The target was an ACT domain-containing protein.

Target sequence: MSADFHRPQPSSGHNKPTTYDFVVYAEATPDVMPRVLDQFAKRSLVSTRWYSASVDGFAPQLQIDVRVSGVDEHQACHIARCLERLVHVQEVATARG

Starting minibinder sequence: MSEEEKKKEELAKELMELMKALFQEIYEKMKGKEITPKKMKKYLKKLGVELKGDENHMEYDIDEMSIEEIEEFIEKLKKALEKLKKE

In silico complex, binder last:
Amino acid sequence: MSADFHRPQPSSGHNKPTTYDFVVYAEATPDVMPRVLDQFAKRSLVSTRWYSASVDGFAPQLQIDVRVSGVDEHQACHIARCLERLVHVQEVATARG
Amino acid sequence: MSEEEKKKEELAKELMELMKALFQEIYEKMKGKEITPKKMKKYLKKLGVELKGDENHMEYDIDEMSIEEIEEFIEKLKKALEKLKKE
Repeated sequence: MSADFHRPQPSSGHNKPTTYDFVVYAEATPDVMPRVLDQFAKRSLVSTRWYSASVDGFAPQLQIDVRVSGVDEHQACHIARCLERLVHVQEVATARG
Repeated sequence: MSEEEKKKEELAKELMELMKALFQEIYEKMKGKEITPKKMKKYLKKLGVELKGDENHMEYDIDEMSIEEIEEFIEKLKKALEKLKKE
């Protein structure tokens, strides 16, 4: 006799907190790094990984990757829009971790 | 949540606040200049903070670090911040 008893469950909140990577493309100005970090810090969110790299192109650009846990898809989209509004930020992408 | 996971979360919060403060102080010193990961790494290394990466990037990932390593990193960040504030 199989003990495989199925019951409905919501898809969210079943395991570890959701992790998102935010990828920010910005002009290489000195104020962009602290402003990007502030978007997470002011929401009491904690970054566990920081990555930044120079990106070649028409103008000097900076790629900034920040990993954050405890953020759902709705919050991630909202934060991404806030990041896009920062001065010198050109593009923001999110990836579920 | 285990005691170790709770401790790492607390340390990660402190680390992020220190990194933000450090970037803000470096920004004040670097106004009007281009800043790149290479230049930031050199400046941080001068202050006693060494991040992973090559000439084109810098990074840290606390999930790959022990609690002792994170605590040592935090202490170096505090010292670097003190050096910048004295300048």

All structures and binding effects described here were computed; none was measured.

## Trial 1: D61E

Should the binder carry D61E, the prediction ran, its affinity would hold about steady. Asp61, on the binder's strand, lay against the target's Arg49 and formed a salt bridge with it. The longer glutamate still touched Arg49 but paired with the target's Arg67 instead. Trading one arginine partner for another probably changed little, and the starting design remained the parent sequence.

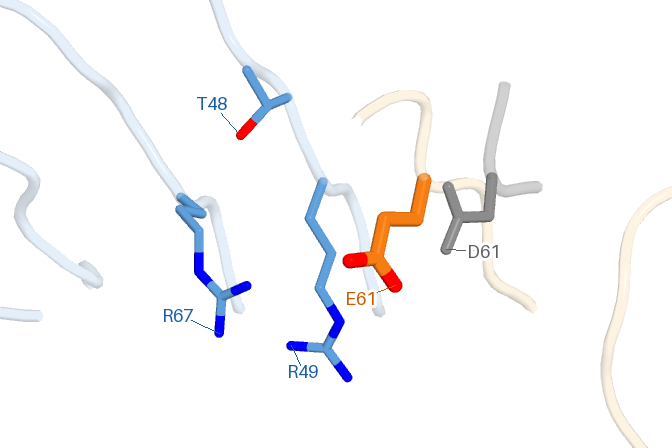
D61E beside target Thr48, Arg49 and Arg67, with the old side chain gray, the new one orange and target residues blue. Each close-up shows one of several predicted models, with close polar atoms joined by dashes; only those that persist from model to model count as bonds in the text.

## Trial 2: E17D

The modelled interface after E17D was about as stable as before. Glu17, in the binder's first helix, only grazed the target's Ala41, and aspartate did the same, so there was probably little to lose by shortening it. Elsewhere, binder Pro37 slipped off target Ser52 at no evident cost. The edit was not kept.

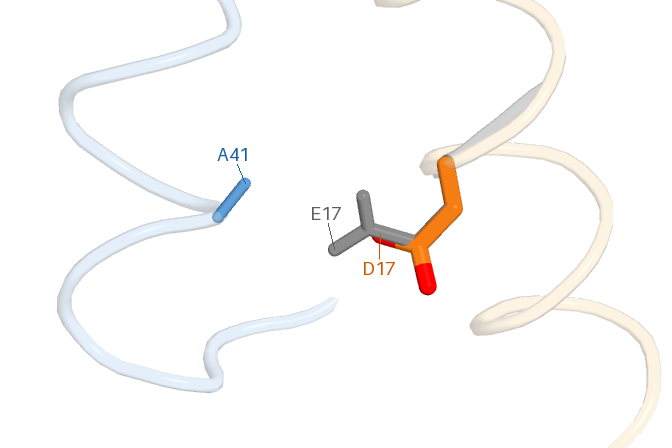
E17D next to target Ala41.

## Trial 3: H57Q and I62V

As for H57Q and I62V together, the binder was predicted to hold the target more tightly. On the binder's strand, Gln57 kept the histidine's contacts with target Tyr51 and Ala53 and added a hydrogen bond to Tyr51. In the following loop, Val62 behaved like the isoleucine, resting on target Thr48 and pairing with its backbone. The flexible amide's new hydrogen bond was an attractive explanation, but neither edit was tested alone. Both entered the parent sequence.

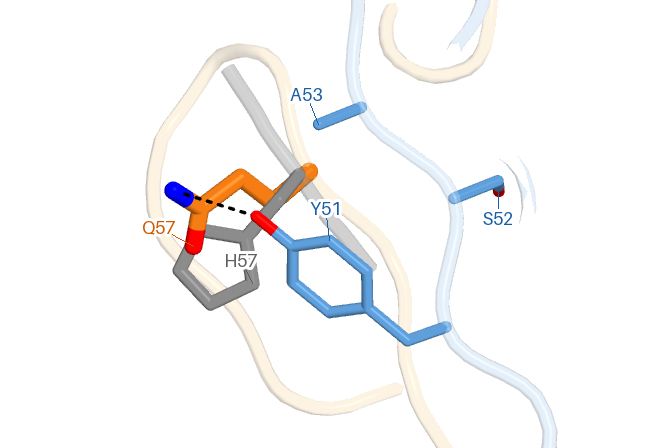
H57Q with target Tyr51, Ser52 and Ala53.

## Trial 4: F23Y

Relative to the parent sequence, F23Y made a poorer predicted binder. Phe23 projected from the binder's first helix into a hydrophobic patch formed by target Met33, Pro34, Leu37 and Trp50. Tyrosine lost Leu37, as did binder Met16, while binder Pro37 and Met58 both came away from Met33. A hydroxyl is costly to bury without a partner, and accommodating it seemed to have loosened the surrounding packing. Phe23 stayed.

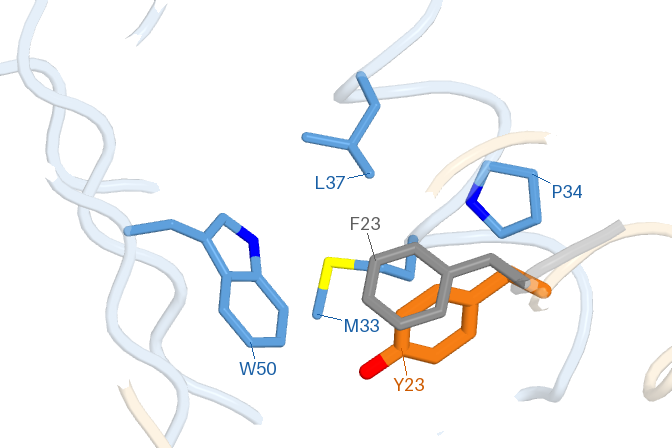
F23Y among target Met33, Pro34, Leu37 and Trp50.

## Trial 5: P37W

Were the binder to carry P37W, its affinity was expected to fall steeply. Pro37, in the binder's second helix, fitted against target Met33, Ser52, Ala53 and Leu62. Tryptophan gave up Leu62 and made hydrogen bonds to target Ser52 and Ser54. Although some contacts formed elsewhere, binder Met16 lost target Leu37, binder Met58 lost Met33, and binder Asp61 lost a salt bridge it had by then made to target Arg67. So large a ring probably displaced its neighbours by more than the new bonds could repay. The edit was dropped.

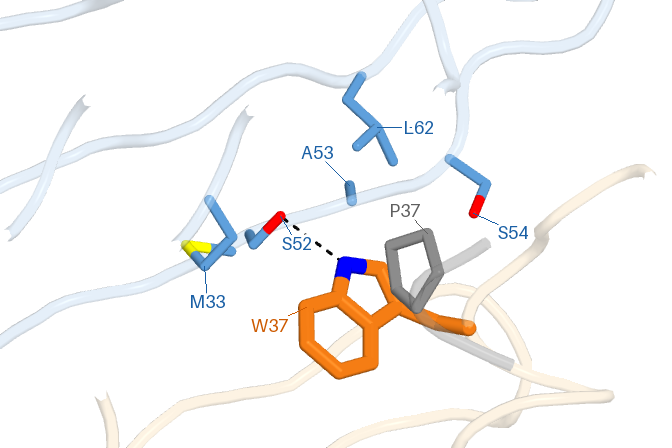
P37W with target Met33, Ser52, Ala53, Ser54 and Leu62.

## Trial 6: Y27F

After Y27F, the computed stability of the interface was essentially unchanged. Tyr27, in the binder's first helix, leaned on target Pro30 and Asp31. Phenylalanine retained both contacts and also reached target Pro34, which suggested that the hydroxyl contributed little on balance. The parent sequence kept its tyrosine.

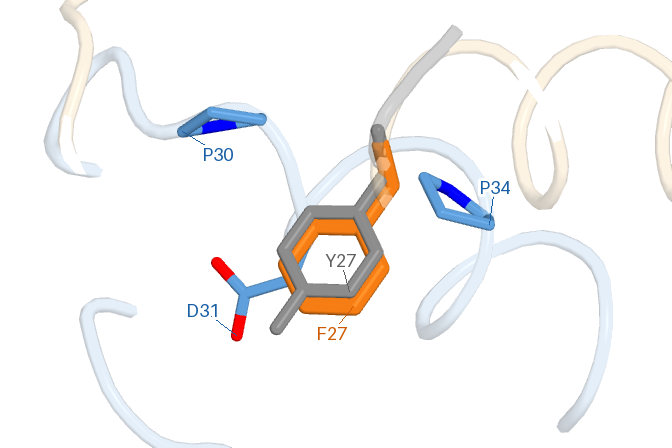
Y27F beside target Pro30, Asp31 and Pro34.

## Trial 7: V62A

In the case of V62A, the prediction was tighter binding. Alanine in this binder loop preserved both the backbone hydrogen bond and the packing with target Thr48. The gains appeared next door, where binder Asp63 settled against Thr48, hydrogen-bonded to it and formed a salt bridge with target Arg67. Removing the branched side chain may have let the loop sit closer, outweighing a lost contact between binder Pro37 and target Met33. V62A was carried forward.

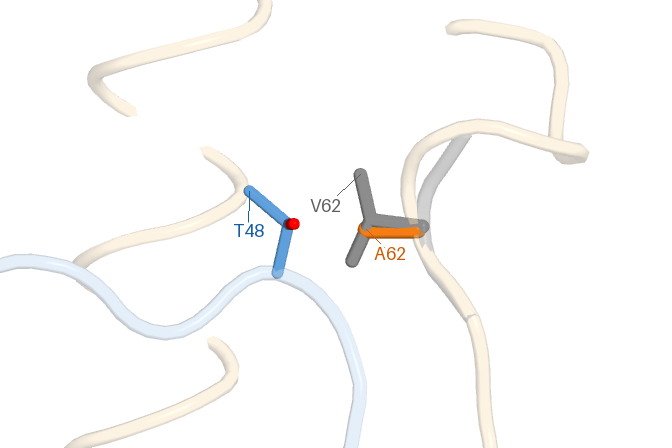
V62A against target Thr48.

## Trial 8: D61S

Compared with the parent sequence, D61S gave a weaker binder in the prediction. From the binder's strand, Asp61 formed salt bridges with both target Arg49 and Arg67. Serine still touched Arg49 but had no charge to offer either arginine. The adjoining binder loop also suffered, with Ala62 losing its packing on target Thr48 and Asp63 its bridge to Arg67. Since glutamate had been tolerated, the negative charge seemed to be what mattered. Asp61 was retained.

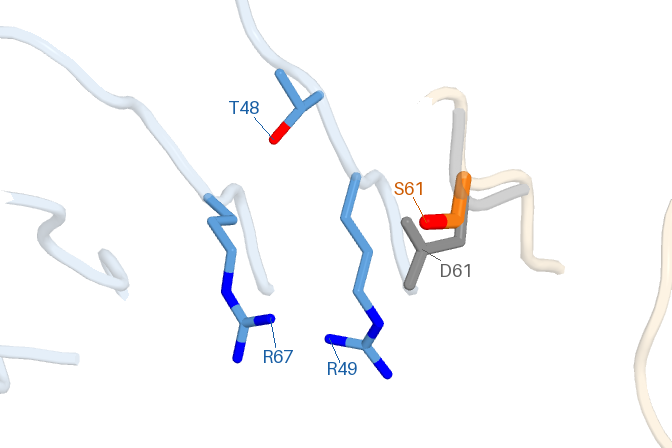
D61S with target Thr48, Arg49 and Arg67.

## Trial 9: M16V and A62T

If the binder carried M16V and A62T, its affinity was predicted to drop sharply. Met16, in the binder's first helix, stretched across target Leu37, Ala41, Val46 and Ser47. Valine, shorter and less comfortable in a helix, no longer reached Val46, although binder Glu9 now did. In the binder's loop, Thr62 added a hydrogen bond to the backbone of target Thr48 but stopped packing against that residue, and neighbouring Asp61 lost its bridge to target Arg49. Either branched side chain could have been responsible, and neither was kept.

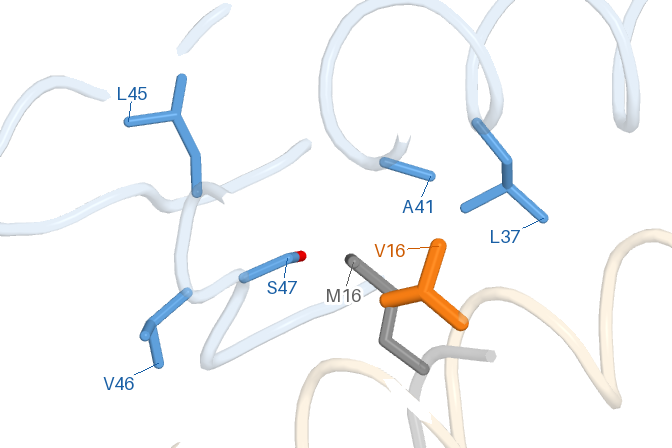
M16V with target Leu37, Ala41, Leu45, Val46 and Ser47.

## Trial 10: F23W

The interface after F23W was modelled as far less stable. Like tyrosine at this helical position, tryptophan held on to target Met33, Pro34 and Trp50 but lost Leu37. The binder's methionines rearranged, Met16 finding target Phe40, Met19 finding Trp50, and Met58 leaving Met33 for Trp50. Binder Lys20 also lost Leu37, and binder Asp61 its bridge to target Arg67. With both larger aromatics faring worse, the pocket appeared closely matched to phenylalanine, which stayed.

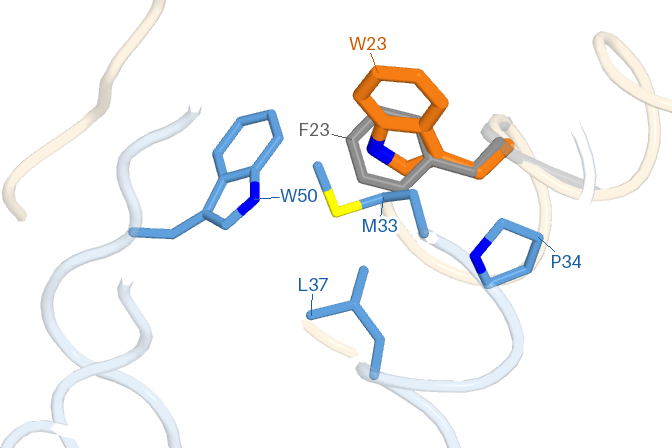
F23W among target Met33, Pro34, Leu37 and Trp50.

## Trial 11: E34R and N56Q

With E34R and N56Q, binding was predicted to be much looser. Both sat in binder loops. Arg34 touched target Pro60 as the glutamate had, while Gln56 kept the backbone pairing with target Ser54 and added another hydrogen bond to it. These local contacts did not explain the loss. Farther off, the packing shifted, with some gains but with binder Lys20, Pro37 and Met58 parting from target Leu37, Ser52 and Met33, respectively. The effects of the charge reversal and the longer amide could not be separated, and both edits were discarded.

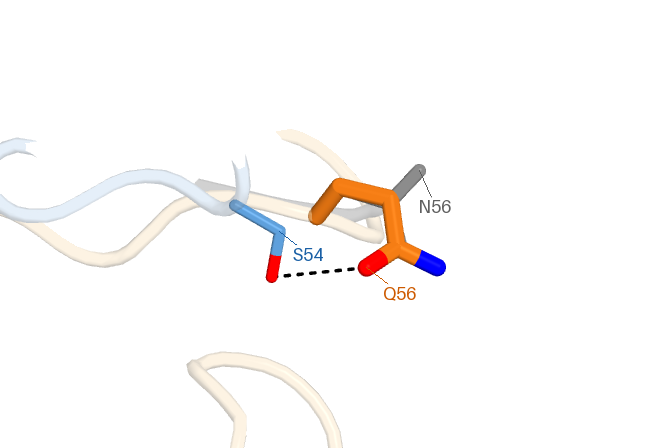
N56Q beside target Ser54.

## Trial 12: N56D

Set against the parent sequence, N56D made a roughly equivalent predicted binder. This binder loop residue held target Ser54 through a hydrogen bond between backbones, which aspartate preserved. With the main chain making the contact, a side chain of nearly the same shape was apparently acceptable despite its charge. Asn56 remained.

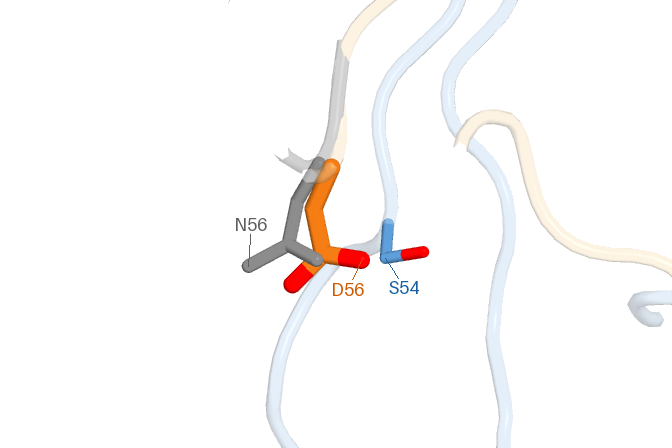
N56D beside target Ser54.

## Trial 13: Y27W and Y60F

Should the binder take on both Y27W and Y60F, its computed affinity would fall a long way. Trp27, in the binder's first helix, still met target Pro30 and Asp31. Phe60, on its strand, kept both the packing and the backbone hydrogen bond with target Trp50. The changes lay elsewhere: despite a few new contacts, binder Lys20, Pro37 and Met58 again lost target Leu37, Ser52 and Met33. Extra bulk at 27 or the missing hydroxyl at 60 might have altered how the binder sat. Neither edit was adopted.

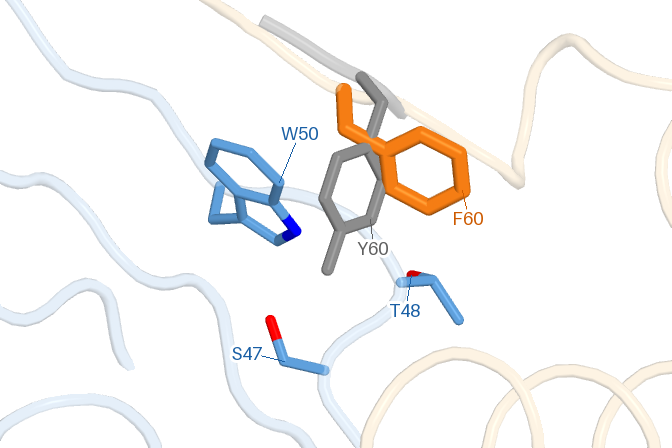
Y60F with target Ser47, Thr48 and Trp50.

## Trial 14: M19L

M19L left the predicted interface much less stable. Met19, in the binder's first helix, only brushed target Leu37, whereas leucine lay against target Trp50. Binder Met58 moved from target Met33 to Trp50, binder Pro37 lost target Ser52, and the salt bridge from binder Glu59 to target Arg49 broke. The flexible methionine may have helped the helix and strand fit together in a way that branched leucine could not, so its slight contact with the target was a poor guide to its importance. Met19 stayed.

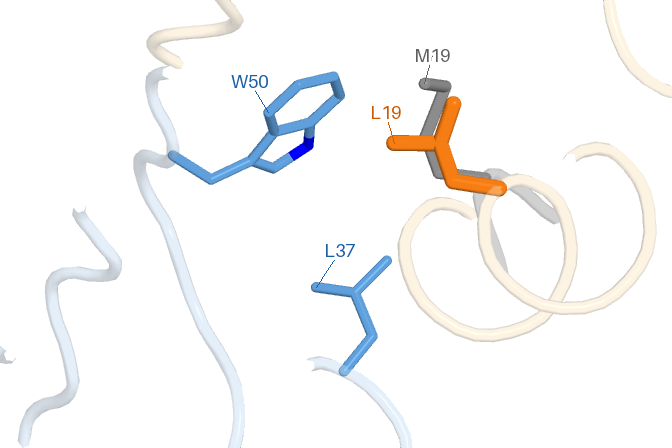
M19L near target Leu37 and Trp50.

## Trial 15: Y27A

As for Y27A, the binder was predicted to grip the target far more tightly. Alanine kept the contact with target Pro30 and gave up Asp31. Around it, binder Met30 came onto Pro30, binder Lys20 reached target Ala41, and binder Glu34 moved from target Pro60 to Ala28. The ring had probably been propping the first helix away from the target, which would also explain why removing just its hydroxyl had done little. Y27A joined the parent sequence.

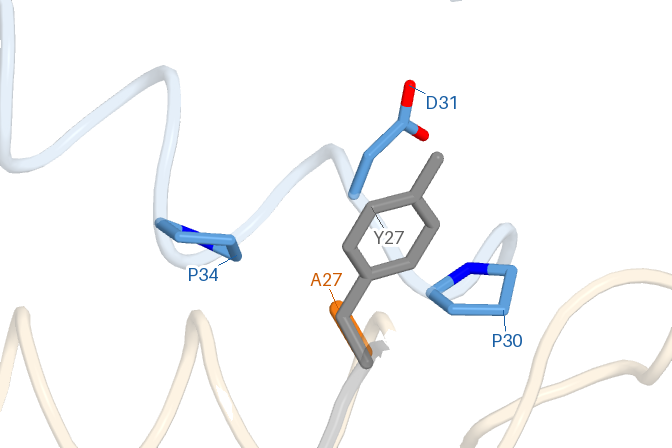
Y27A beside target Pro30, Asp31 and Pro34.

## Trial 16: A27W

Relative to the new parent sequence, A27W made a far poorer binder by prediction. Tryptophan touched more of the target than alanine had, adding Asp31 and Pro34 to Pro30. However, binder Met30 lost Pro30 and binder Met58 lost target Trp50. This fitted the idea that a large ring here made its own contacts at the expense of a closer overall fit. Ala27 was retained.

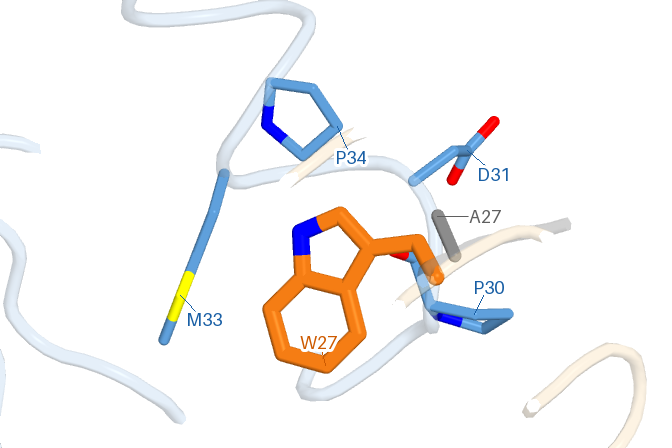
A27W with target Pro30, Asp31, Met33 and Pro34.

## Trial 17: M19F and E59A

Were M19F and E59A both present, affinity was expected to fall greatly. In the binder's first helix, Phe19 exchanged the methionine's contact with target Leu37 for one with Trp50. On the binder's strand, Ala59 still touched target Tyr51 but could not form the salt bridge to Arg49. Among other shifts, binder Lys20 lost target Leu37 and Ala41, and binder Gln57 lost its hydrogen bond to Tyr51. The move toward Trp50 recalled M19L, but the missing charge was also a credible cause. Both edits were dropped.

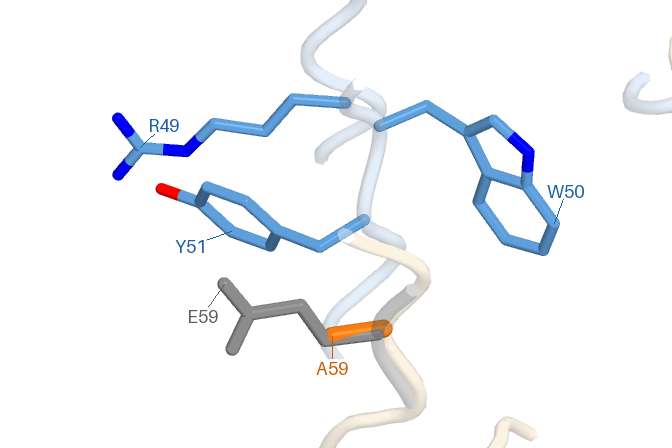
E59A with target Arg49, Trp50 and Tyr51.

## The final design

The best design came from trial 15 and carried Y27A, H57Q and I62A, the last reached by way of valine. It was predicted to bind far better than the starting design, and its interface was modelled with confidence.

Final sequence: MSEEEKKKEELAKELMELMKALFQEIAEKMKGKEITPKKMKKYLKKLGVELKGDENQMEYDADEMSIEEIEEFIEKLKKALEKLKKE

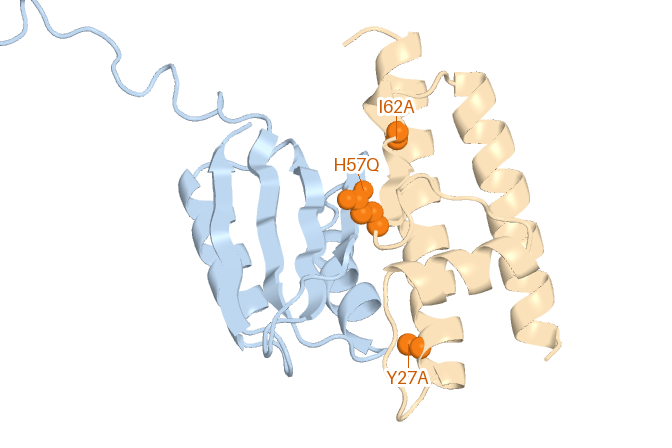
The final complex, with the target pale blue, the binder pale orange and the side chains that differ from the start as orange spheres.

## What this target wants

The predictions favored a binder that paired backbones with the target's strand, binder residues 56, 58, 60 and 62 meeting target Ser54, Ser52, Trp50 and Thr48. They favored acidic side chains at binder positions 59, 61 and 63, facing target Arg49 and Arg67, with the clearest evidence at 61. Alanine suited position 62, and glutamine at 57 offered a hydrogen bond to target Tyr51, though its benefit was never isolated.

On the binder's helices, the predictions favored phenylalanine at 23, methionine at 19, proline at 37 and a small residue at 27, with less direct support for methionine at 16. They disfavored larger rings at 23, aromatics at 27, tryptophan at 37, leucine at 19 and loss of charge at 61. Many weaker predicted binders also separated binder Met58 from target Met33, so new contacts appeared to be worth little when they disturbed that hydrophobic centre.